The target was the DUF3850 domain-containing protein from Providencia.

Target sequence: MGDIHELKCLAEHFNAALNEGKKAEFRRNDRDFKVGDVMVLSKVIERQSSLLPSNERFFSGYEKTGRKLICLILNVTKVNDVYIELNSLPEFVMISFRIVYVEDNYDT

Starting nanobody, numbered sequentially along the chain: QVQLVESGGGLVQPGGSLRLSCAASGFIGKVLIMGWYRQAPGKQRELVARFASNGETLYADSVKGRFTISGDNAKNTVYLQMNSLKPEDTAVYYCNALIVTRGSPFKIEWYWGQGTQVTVSS

Modelled complex:
Amino acid sequence: MGDIHELKCLAEHFNAALNEGKKAEFRRNDRDFKVGDVMVLSKVIERQSSLLPSNERFFSGYEKTGRKLICLILNVTKVNDVYIELNSLPEFVMISFRIVYVEDNYDT
Amino acid sequence: QVQLVESGGGLVQPGGSLRLSCAASGFIGKVLIMGWYRQAPGKQRELVARFASNGETLYADSVKGRFTISGDNAKNTVYLQMNSLKPEDTAVYYCNALIVTRGSPFKIEWYWGQGTQVTVSS
């Protein structure tokens, strides 16, 4: 049965999935993604220091926006199996999905 | 308490038909996915069919063309029409549902029914 995988998703990629026809996520295979699993994409933005000039800002974490895409995983392709020259690298997967629900955190 | 109530199982001859129903209740929230799994004696539980709230369906290859899943989102209910039944369809059929609940905190979880027996025998 489907595990539920929660992943952080930068706003650019989140909006692409929601509004611009993106139907796949490229991820490290750091957990057992399977067809039939649920993927929760949590929209995040990069936290930056306000004490630095904008061209010198550094990454200090992520802020959750409360928006989520609830997705059904339809296919998982191991990228390293497609390109044999990548077998010495960390394993990556292309996760094909469909959005089944959009959750906004304004209903509390 | 979230409840999934299954009905429609029974004994039927080969070539016959059955219609299973499953209704979800006992929560504040939304049903995102409903579906059916089956488990025959000595075998692993396997997906039969799935109905997502956006209308998409998915079928196991072994039942394509014979089984039809449909749903009524307003009633939080899913149906499985099983036609041209074969002895190898004999199993306990389990309803499941992915439900987002809006209690505090927000939760997304899978829920399972207790199963209904389908027996296809001469």

Every structure and every effect on binding below was predicted by computer, not measured.

Adding E56V to the binder was predicted to make binding much tighter. In CDR2, Glu56 had packed against the target's Arg98 and formed a salt bridge with it. Valine gave up the salt bridge, kept the packing and also reached the target's Leu74. My reading is that covering a leucine and the aliphatic stem of an arginine was worth more than an ion pair competing with water. This variant became the parent sequence.

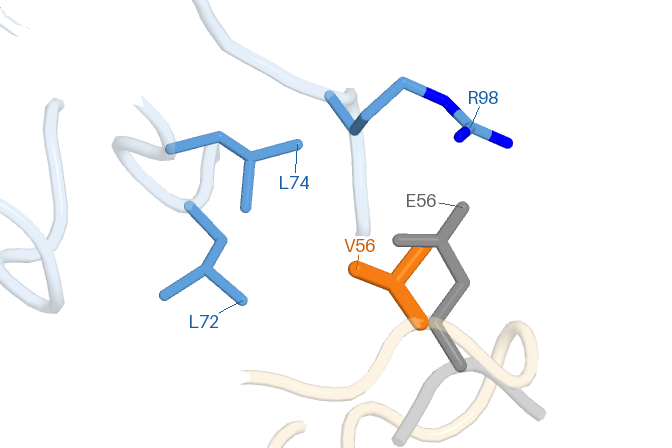
E56V near the target's Leu72, Leu74 and Arg98, with the old side chain in gray, the new one in orange and target residues in blue. Each close-up shows one of several predicted models, with close polar atoms joined by dashes; the text counts only contacts that most of the models share.

Next came S53R/R102H/P105G, and predicted affinity improved. In CDR3, Arg102 had only grazed the target's Tyr106, whereas His102 lay against the target's Glu103 and hydrogen bonded to it. The binder's Leu98 also picked up the target's Ile4. Position 53 still just brushed the target's Val100, and position 105 made no lasting contact either way. The histidine offered the most visible explanation, though it was not tested alone. All three mutations were carried forward.

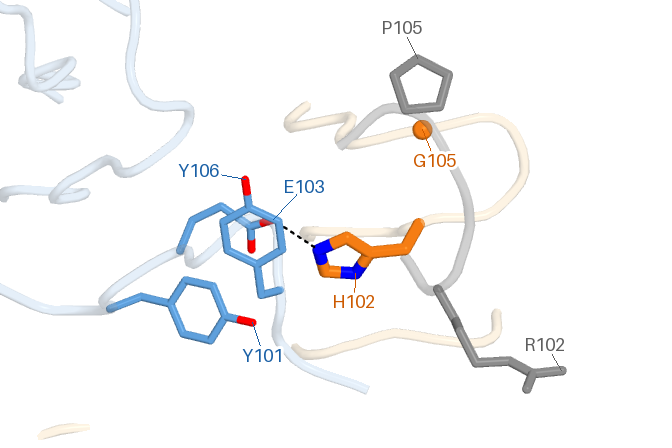
R102H and P105G, shown with the target's Tyr101, Glu103 and Tyr106.

With I33Y/R50K/N54T, the binder was expected to bind far less tightly. In the parent sequence, Ile33 of CDR1 rested on the target's Leu72 and Val100, while Arg50 and Asn54 of CDR2 hydrogen bonded to the target backbone at Gly36 and Ile99, respectively. The mutant could not be placed reliably, so there were no new contacts to read. Tyrosine may have been too bulky for the isoleucine's spot, but this step could not separate the three mutations.

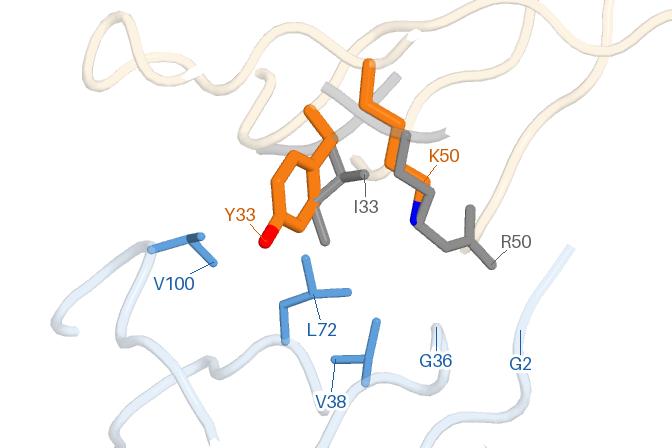
I33Y and R50K, with target residues including Gly36, Leu72 and Val100.

Putting I33V/N54D/F106N into the parent sequence weakened the modelled binding. The shorter Val33 kept the target's Val100 but lost Leu72. Asp54 traded the backbone hydrogen bond for a salt bridge with the target's Arg98, and Asn106 in CDR3 let go of the target's Lys68 and Glu103, where phenylalanine had packed. The binder's Lys30, Leu32 and Ala52 each lost packing too, although its Leu58 gained the target's Leu72 and Leu74. Apparently the gains did not cover such widespread losses.

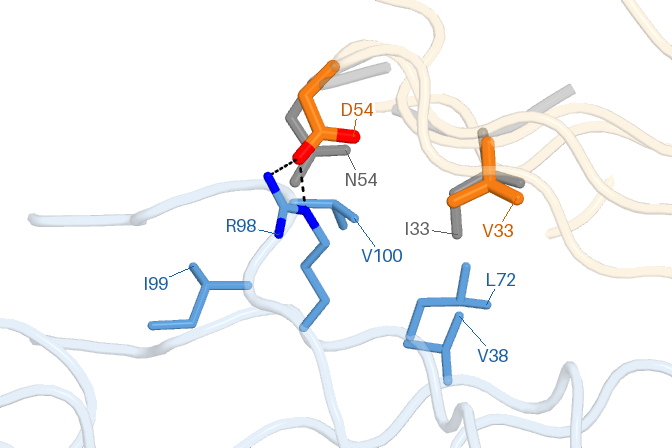
I33V and N54D beside the target's Leu72, Arg98, Ile99 and Val100.

The following step was V31A/V56A/V100S, and computed affinity worsened. Binder position 31 had no stable contact before or after. Ala56 still met the target's Arg98 but fell short of Leu74, and Ser100 in CDR3 lost the packing that valine had made on the target's Tyr101. Either loss of nonpolar contact could have contributed, and the parent sequence stayed as it was.

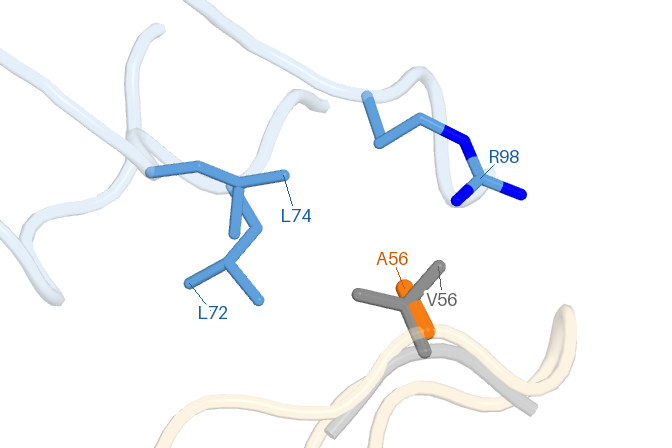
V56A with the target's Leu72, Leu74 and Arg98.

With K30Y/L32D/V56A, binding was expected to be much weaker. The CDR1 residues Lys30 and Leu32 had both leaned on the target's Tyr101, with Leu32 also touching Ile70, and Val56 had covered the target's Leu74 and Arg98. No trustworthy bound arrangement emerged for the mutant. I would suspect Asp32, since burying a carboxylate against nonpolar side chains is costly, but that is an inference from chemistry.

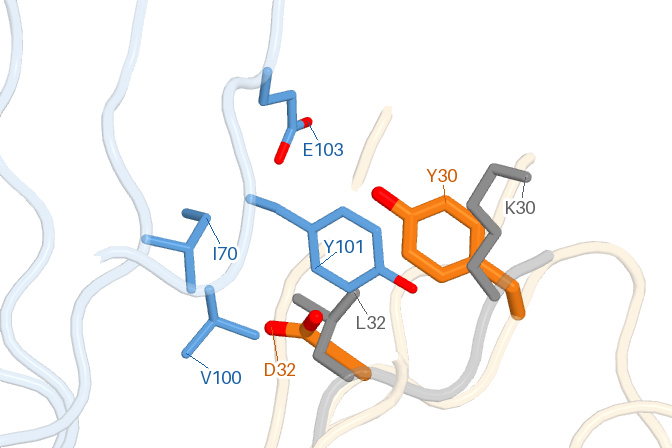
L32D and K30Y near the target's Ile70, Val100, Tyr101 and Glu103.

Adding E109Q made essentially no difference to predicted binding. Glu109 in CDR3 had no persistent partner on the target, and glutamine only skimmed the target's Ile4. The charge at this peripheral position seemed to matter little, and the mutation was not kept.

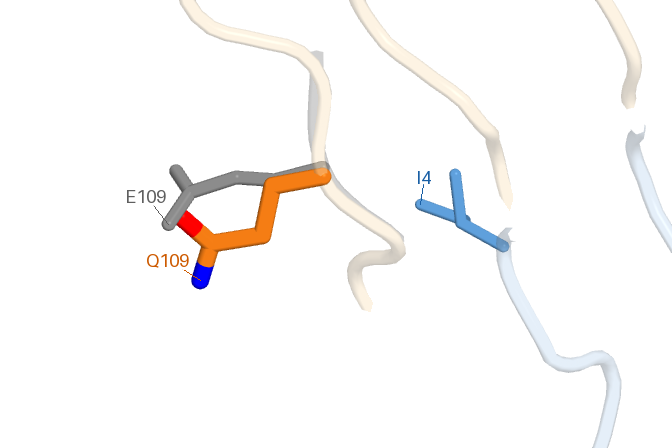
E109Q and the target's Ile4.

Then came R50S/R53V/V100A, for which predicted affinity improved. Ser50 gave up arginine's packing and backbone hydrogen bond at the target's Gly36 and just grazed Leu72. Position 53 stayed marginal, and the binder's Ala100 lost the target's Tyr101. The gains lay elsewhere: framework Leu47 settled on the target's Val35, and Leu58 of CDR2 on its Leu72 and Leu74. Meanwhile the binder's Tyr37 left the target's Met1 and Gly2, and the binder's Val56 left Leu74. Removing the long Arg50 may have let the binder's leucines move in, though no step isolated this. The triple mutant became the parent sequence.

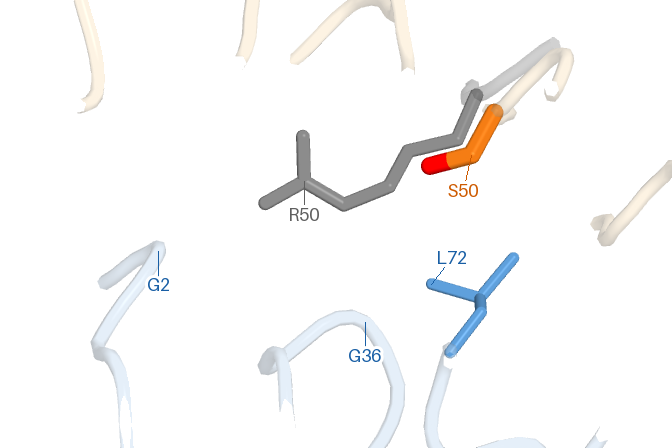
R50S with the target's Gly2, Gly36 and Leu72.

With L32I/I33L/L98F, the binder was expected to bind less tightly. Ile32 kept the target's Tyr101 but lost Ile70, and Leu33 retained isoleucine's partners. Phe98 in CDR3 added the target's Ile70 to Ile4 and Val38. Further along that loop, His102 came off the target's Glu103 and Phe106 off its Lys68, so the larger ring may have gained its contact by displacing CDR3.

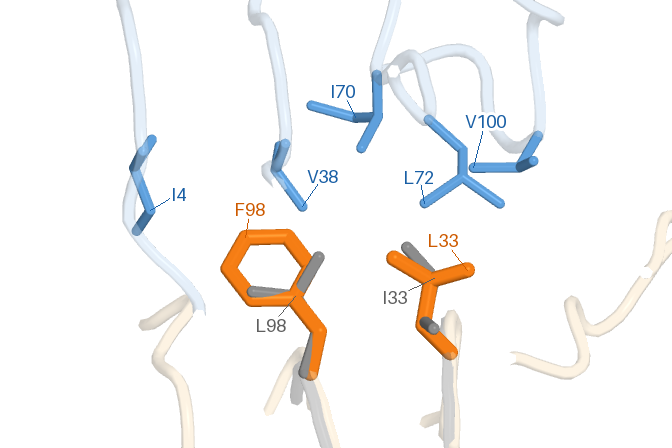
L98F and I33L among the target's Ile4, Val38, Ile70, Leu72 and Val100.

Introducing I33W alone was predicted to weaken binding greatly. Isoleucine had sat on the target's Leu72 and Val100, and with tryptophan the binder no longer had a dependable placement. As a single mutation, this tied the loss to position 33, most likely because there was no room for a large aromatic ring. That reading also fitted the earlier variant carrying tyrosine there.

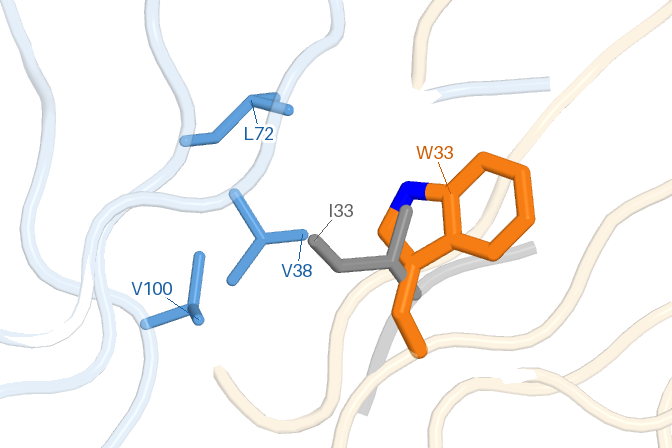
I33W with the target's Val38, Leu72 and Val100.

For N54R/L58D/L98V, computed affinity fell sharply. Arg54 lost asparagine's hold on the target's Ile99 and Val100. Asp58 formed a salt bridge with the target's Arg98 and kept Leu74 but abandoned Val35 and Leu72, while Val98 lost the target's Ile4 and scarcely reached Val38. The binder's Ile33, Leu47 and Phe106 also shed contacts, although its Tyr37 and Val53 gained some. Once again, pairing a charge with Arg98 did not appear to compensate for lost hydrophobic packing.

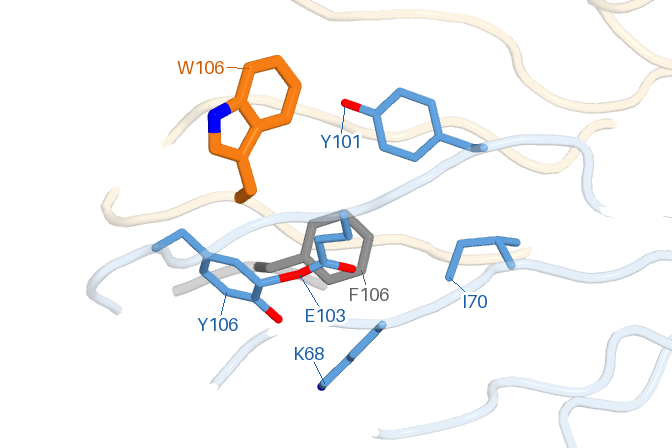
F106W with the target's Lys68, Ile70, Tyr101, Glu103 and Tyr106.

That step ran just after V56T/L98M/F106W, which was also built on the same parent sequence and was expected to bind less tightly than it. Thr56 still packed on the target's Arg98, and Met98 on its Ile4 and Val38. The binder's Phe106, however, had by now nestled among the target's Lys68, Ile70, Tyr101 and Glu103, and tryptophan left that site for the target's Tyr106. The binder's His102 and Lys30 lost their partners too, while its Tyr37 regained the target's Met1. A poor fit of the larger ring was a plausible cause.

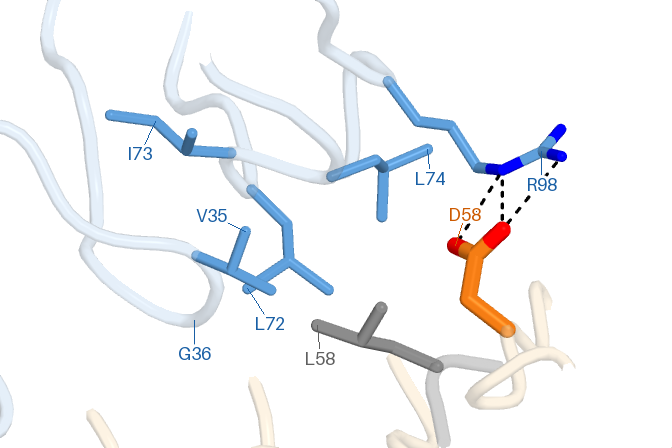
L58D with target residues including Val35, Leu72, Leu74 and Arg98.

Adding I33V/N54S/F106D was predicted to make binding weaker. Val33 only brushed the target's Val38 and Val100, and Ser54 stayed on that Val100 without the backbone hydrogen bond. Asp106 held none of phenylalanine's contacts, perhaps because a small acid suited neither the nonpolar site nor the target's nearby Glu103. The binder's His102 also lost Glu103, and its Ile108 lost the target's Ile4.

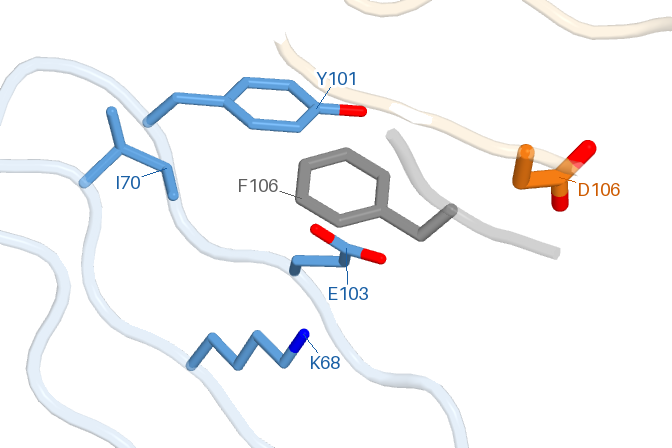
F106D with the target's Lys68, Ile70, Tyr101 and Glu103.

I33L was then tried by itself, and predicted affinity was about maintained. Leucine kept the target's Leu72 and lost Val100, so an aliphatic residue of the same size seemed acceptable. This suggested that the decline with L32I/I33L/L98F had come from the other mutations or from the combination. The parent sequence kept Ile33.

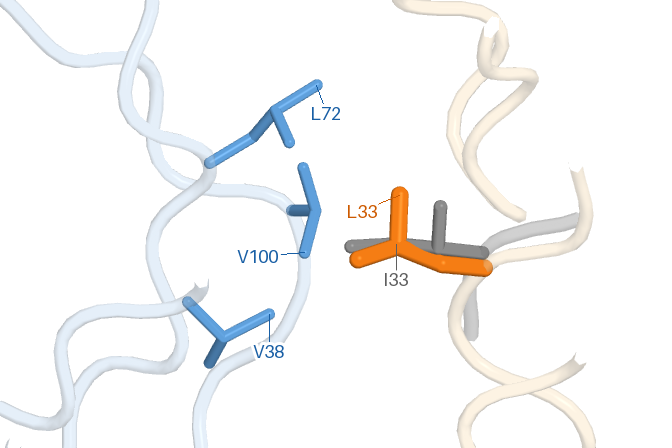
I33L beside the target's Val38, Leu72 and Val100.

With N54T, the binder was expected to bind about as tightly. Threonine stayed against the target's Val100 but lacked the hydrogen bond to the Ile99 backbone, which therefore looked dispensable. It also made N54T an unlikely sole cause of the large drop with I33Y/R50K/N54T. Asn54 was retained.

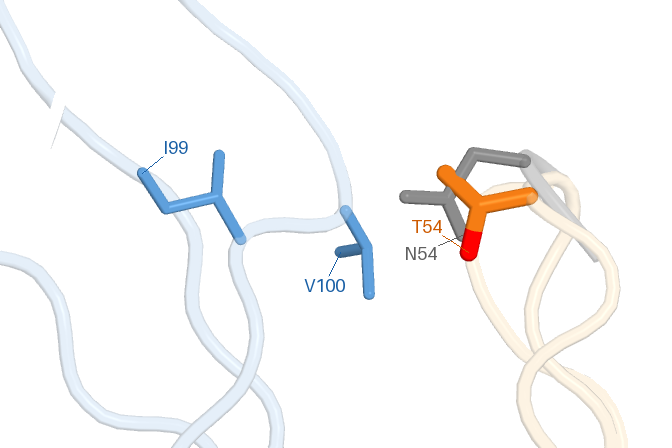
N54T with the target's Ile99 and Val100.

Introducing I33P/A52E/L98I made the modelled binding far weaker, and no credible complex emerged. Ile33 and Ala52 had both packed on the target's Val100, and Leu98 on its Ile4 and Val38. Proline could have distorted the binder's backbone, glutamate put bulk and charge where a methyl group had sat, and isoleucine changed the branching at position 98. Their shares could not be told apart.

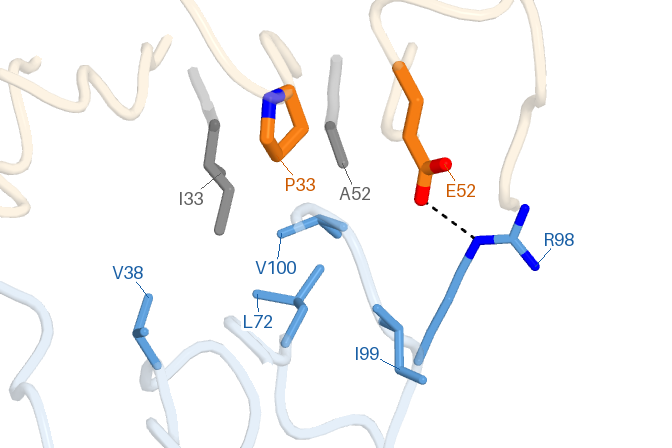
I33P and A52E near the target's Val38, Leu72, Arg98, Ile99 and Val100.

The next step was I108V, and computed affinity held roughly level. Ile108 in CDR3 had touched the target's Ile4 and Ile70, and valine kept only Ile4. The missing carbon probably mattered little because the binder's Leu32 and Phe106 also covered Ile70. The mutation was not carried forward.

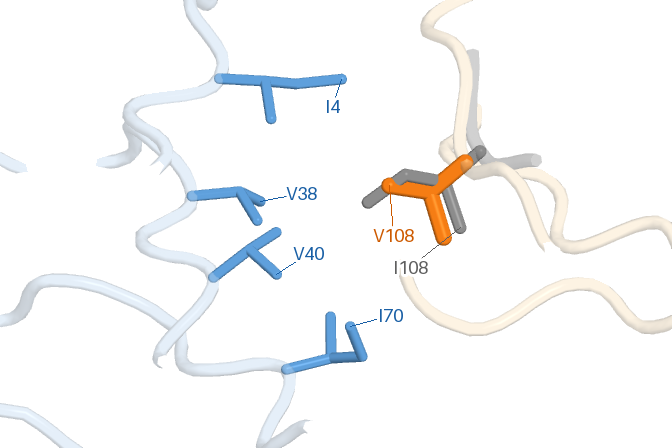
I108V with the target's Ile4, Val38, Val40 and Ile70.

With K30Y/L58F/F106L, the binder was expected to bind much less tightly. Tyr30 lost lysine's contact with the target's Tyr101, and Phe58 kept the target's Val35 and Leu74 but missed Leu72. Of phenylalanine's partners, Leu106 retained only the target's Glu103. The binder's Leu32 also left the target's Ile70, and its His102 left Glu103. Positions 58 and 106 both stayed hydrophobic, so shape probably mattered as well as greasiness.

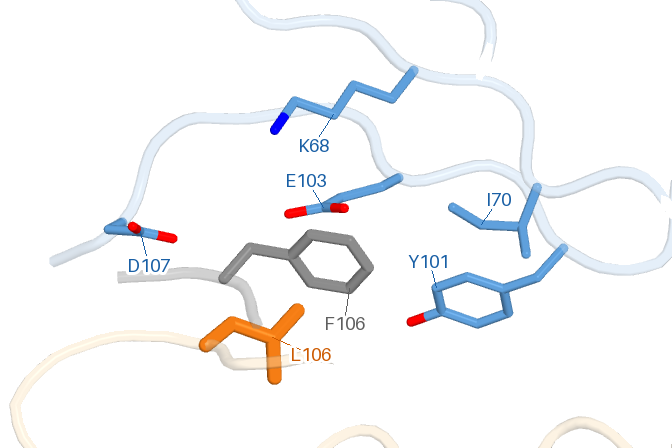
F106L with the target's Lys68, Ile70, Tyr101, Glu103 and Asp107.

The best design overall carried R50S/S53V/E56V/V100A/R102H/P105G relative to the start. It had a confidently modelled interface and was predicted to bind far more tightly than the starting nanobody.

Final sequence: QVQLVESGGGLVQPGGSLRLSCAASGFIGKVLIMGWYRQAPGKQRELVASFAVNGVTLYADSVKGRFTISGDNAKNTVYLQMNSLKPEDTAVYYCNALIATHGSGFKIEWYWGQGTQVTVSS

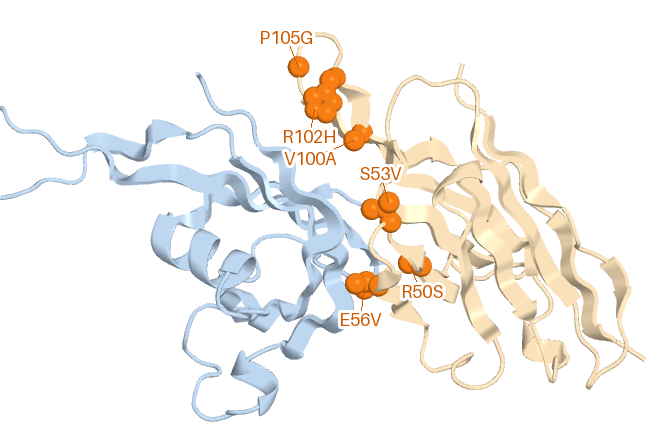
The whole final complex, with the target in pale blue, the binder in pale orange and side chains that differ from the start as orange spheres.

Overall, the predictions favored covering this target's hydrophobic strands with closely fitting nonpolar side chains. Binder position 33 wanted isoleucine or leucine by the target's Leu72 and Val100, and position 56 did better with valine than glutamate beside the target's Arg98. The binder's Leu47 and Leu58 together covered the target's Val35, Leu72 and Leu74, and its small Ala52 sat on Val100, where either asparagine or threonine served at position 54. The binder's Lys30 and Leu32 lay on the target's Tyr101. Around the target's Ile4 and Val38, the favored binder residues were Leu98, isoleucine or valine at 108, and the never-varied Trp110, which also hydrogen bonded to the target's Gly2 backbone.

The predictions also favored the binder's Phe106 among the target's Lys68, Ile70, Tyr101 and Glu103, with His102 hydrogen bonded to that glutamate. Every variant that replaced Phe106 fared worse, though each carried other mutations. The clearest thing to avoid was a large aromatic at position 33. On the less direct evidence of combined mutations, the predictions also disfavored putting charges at the nonpolar positions and giving up packing for a salt bridge to the target's Arg98.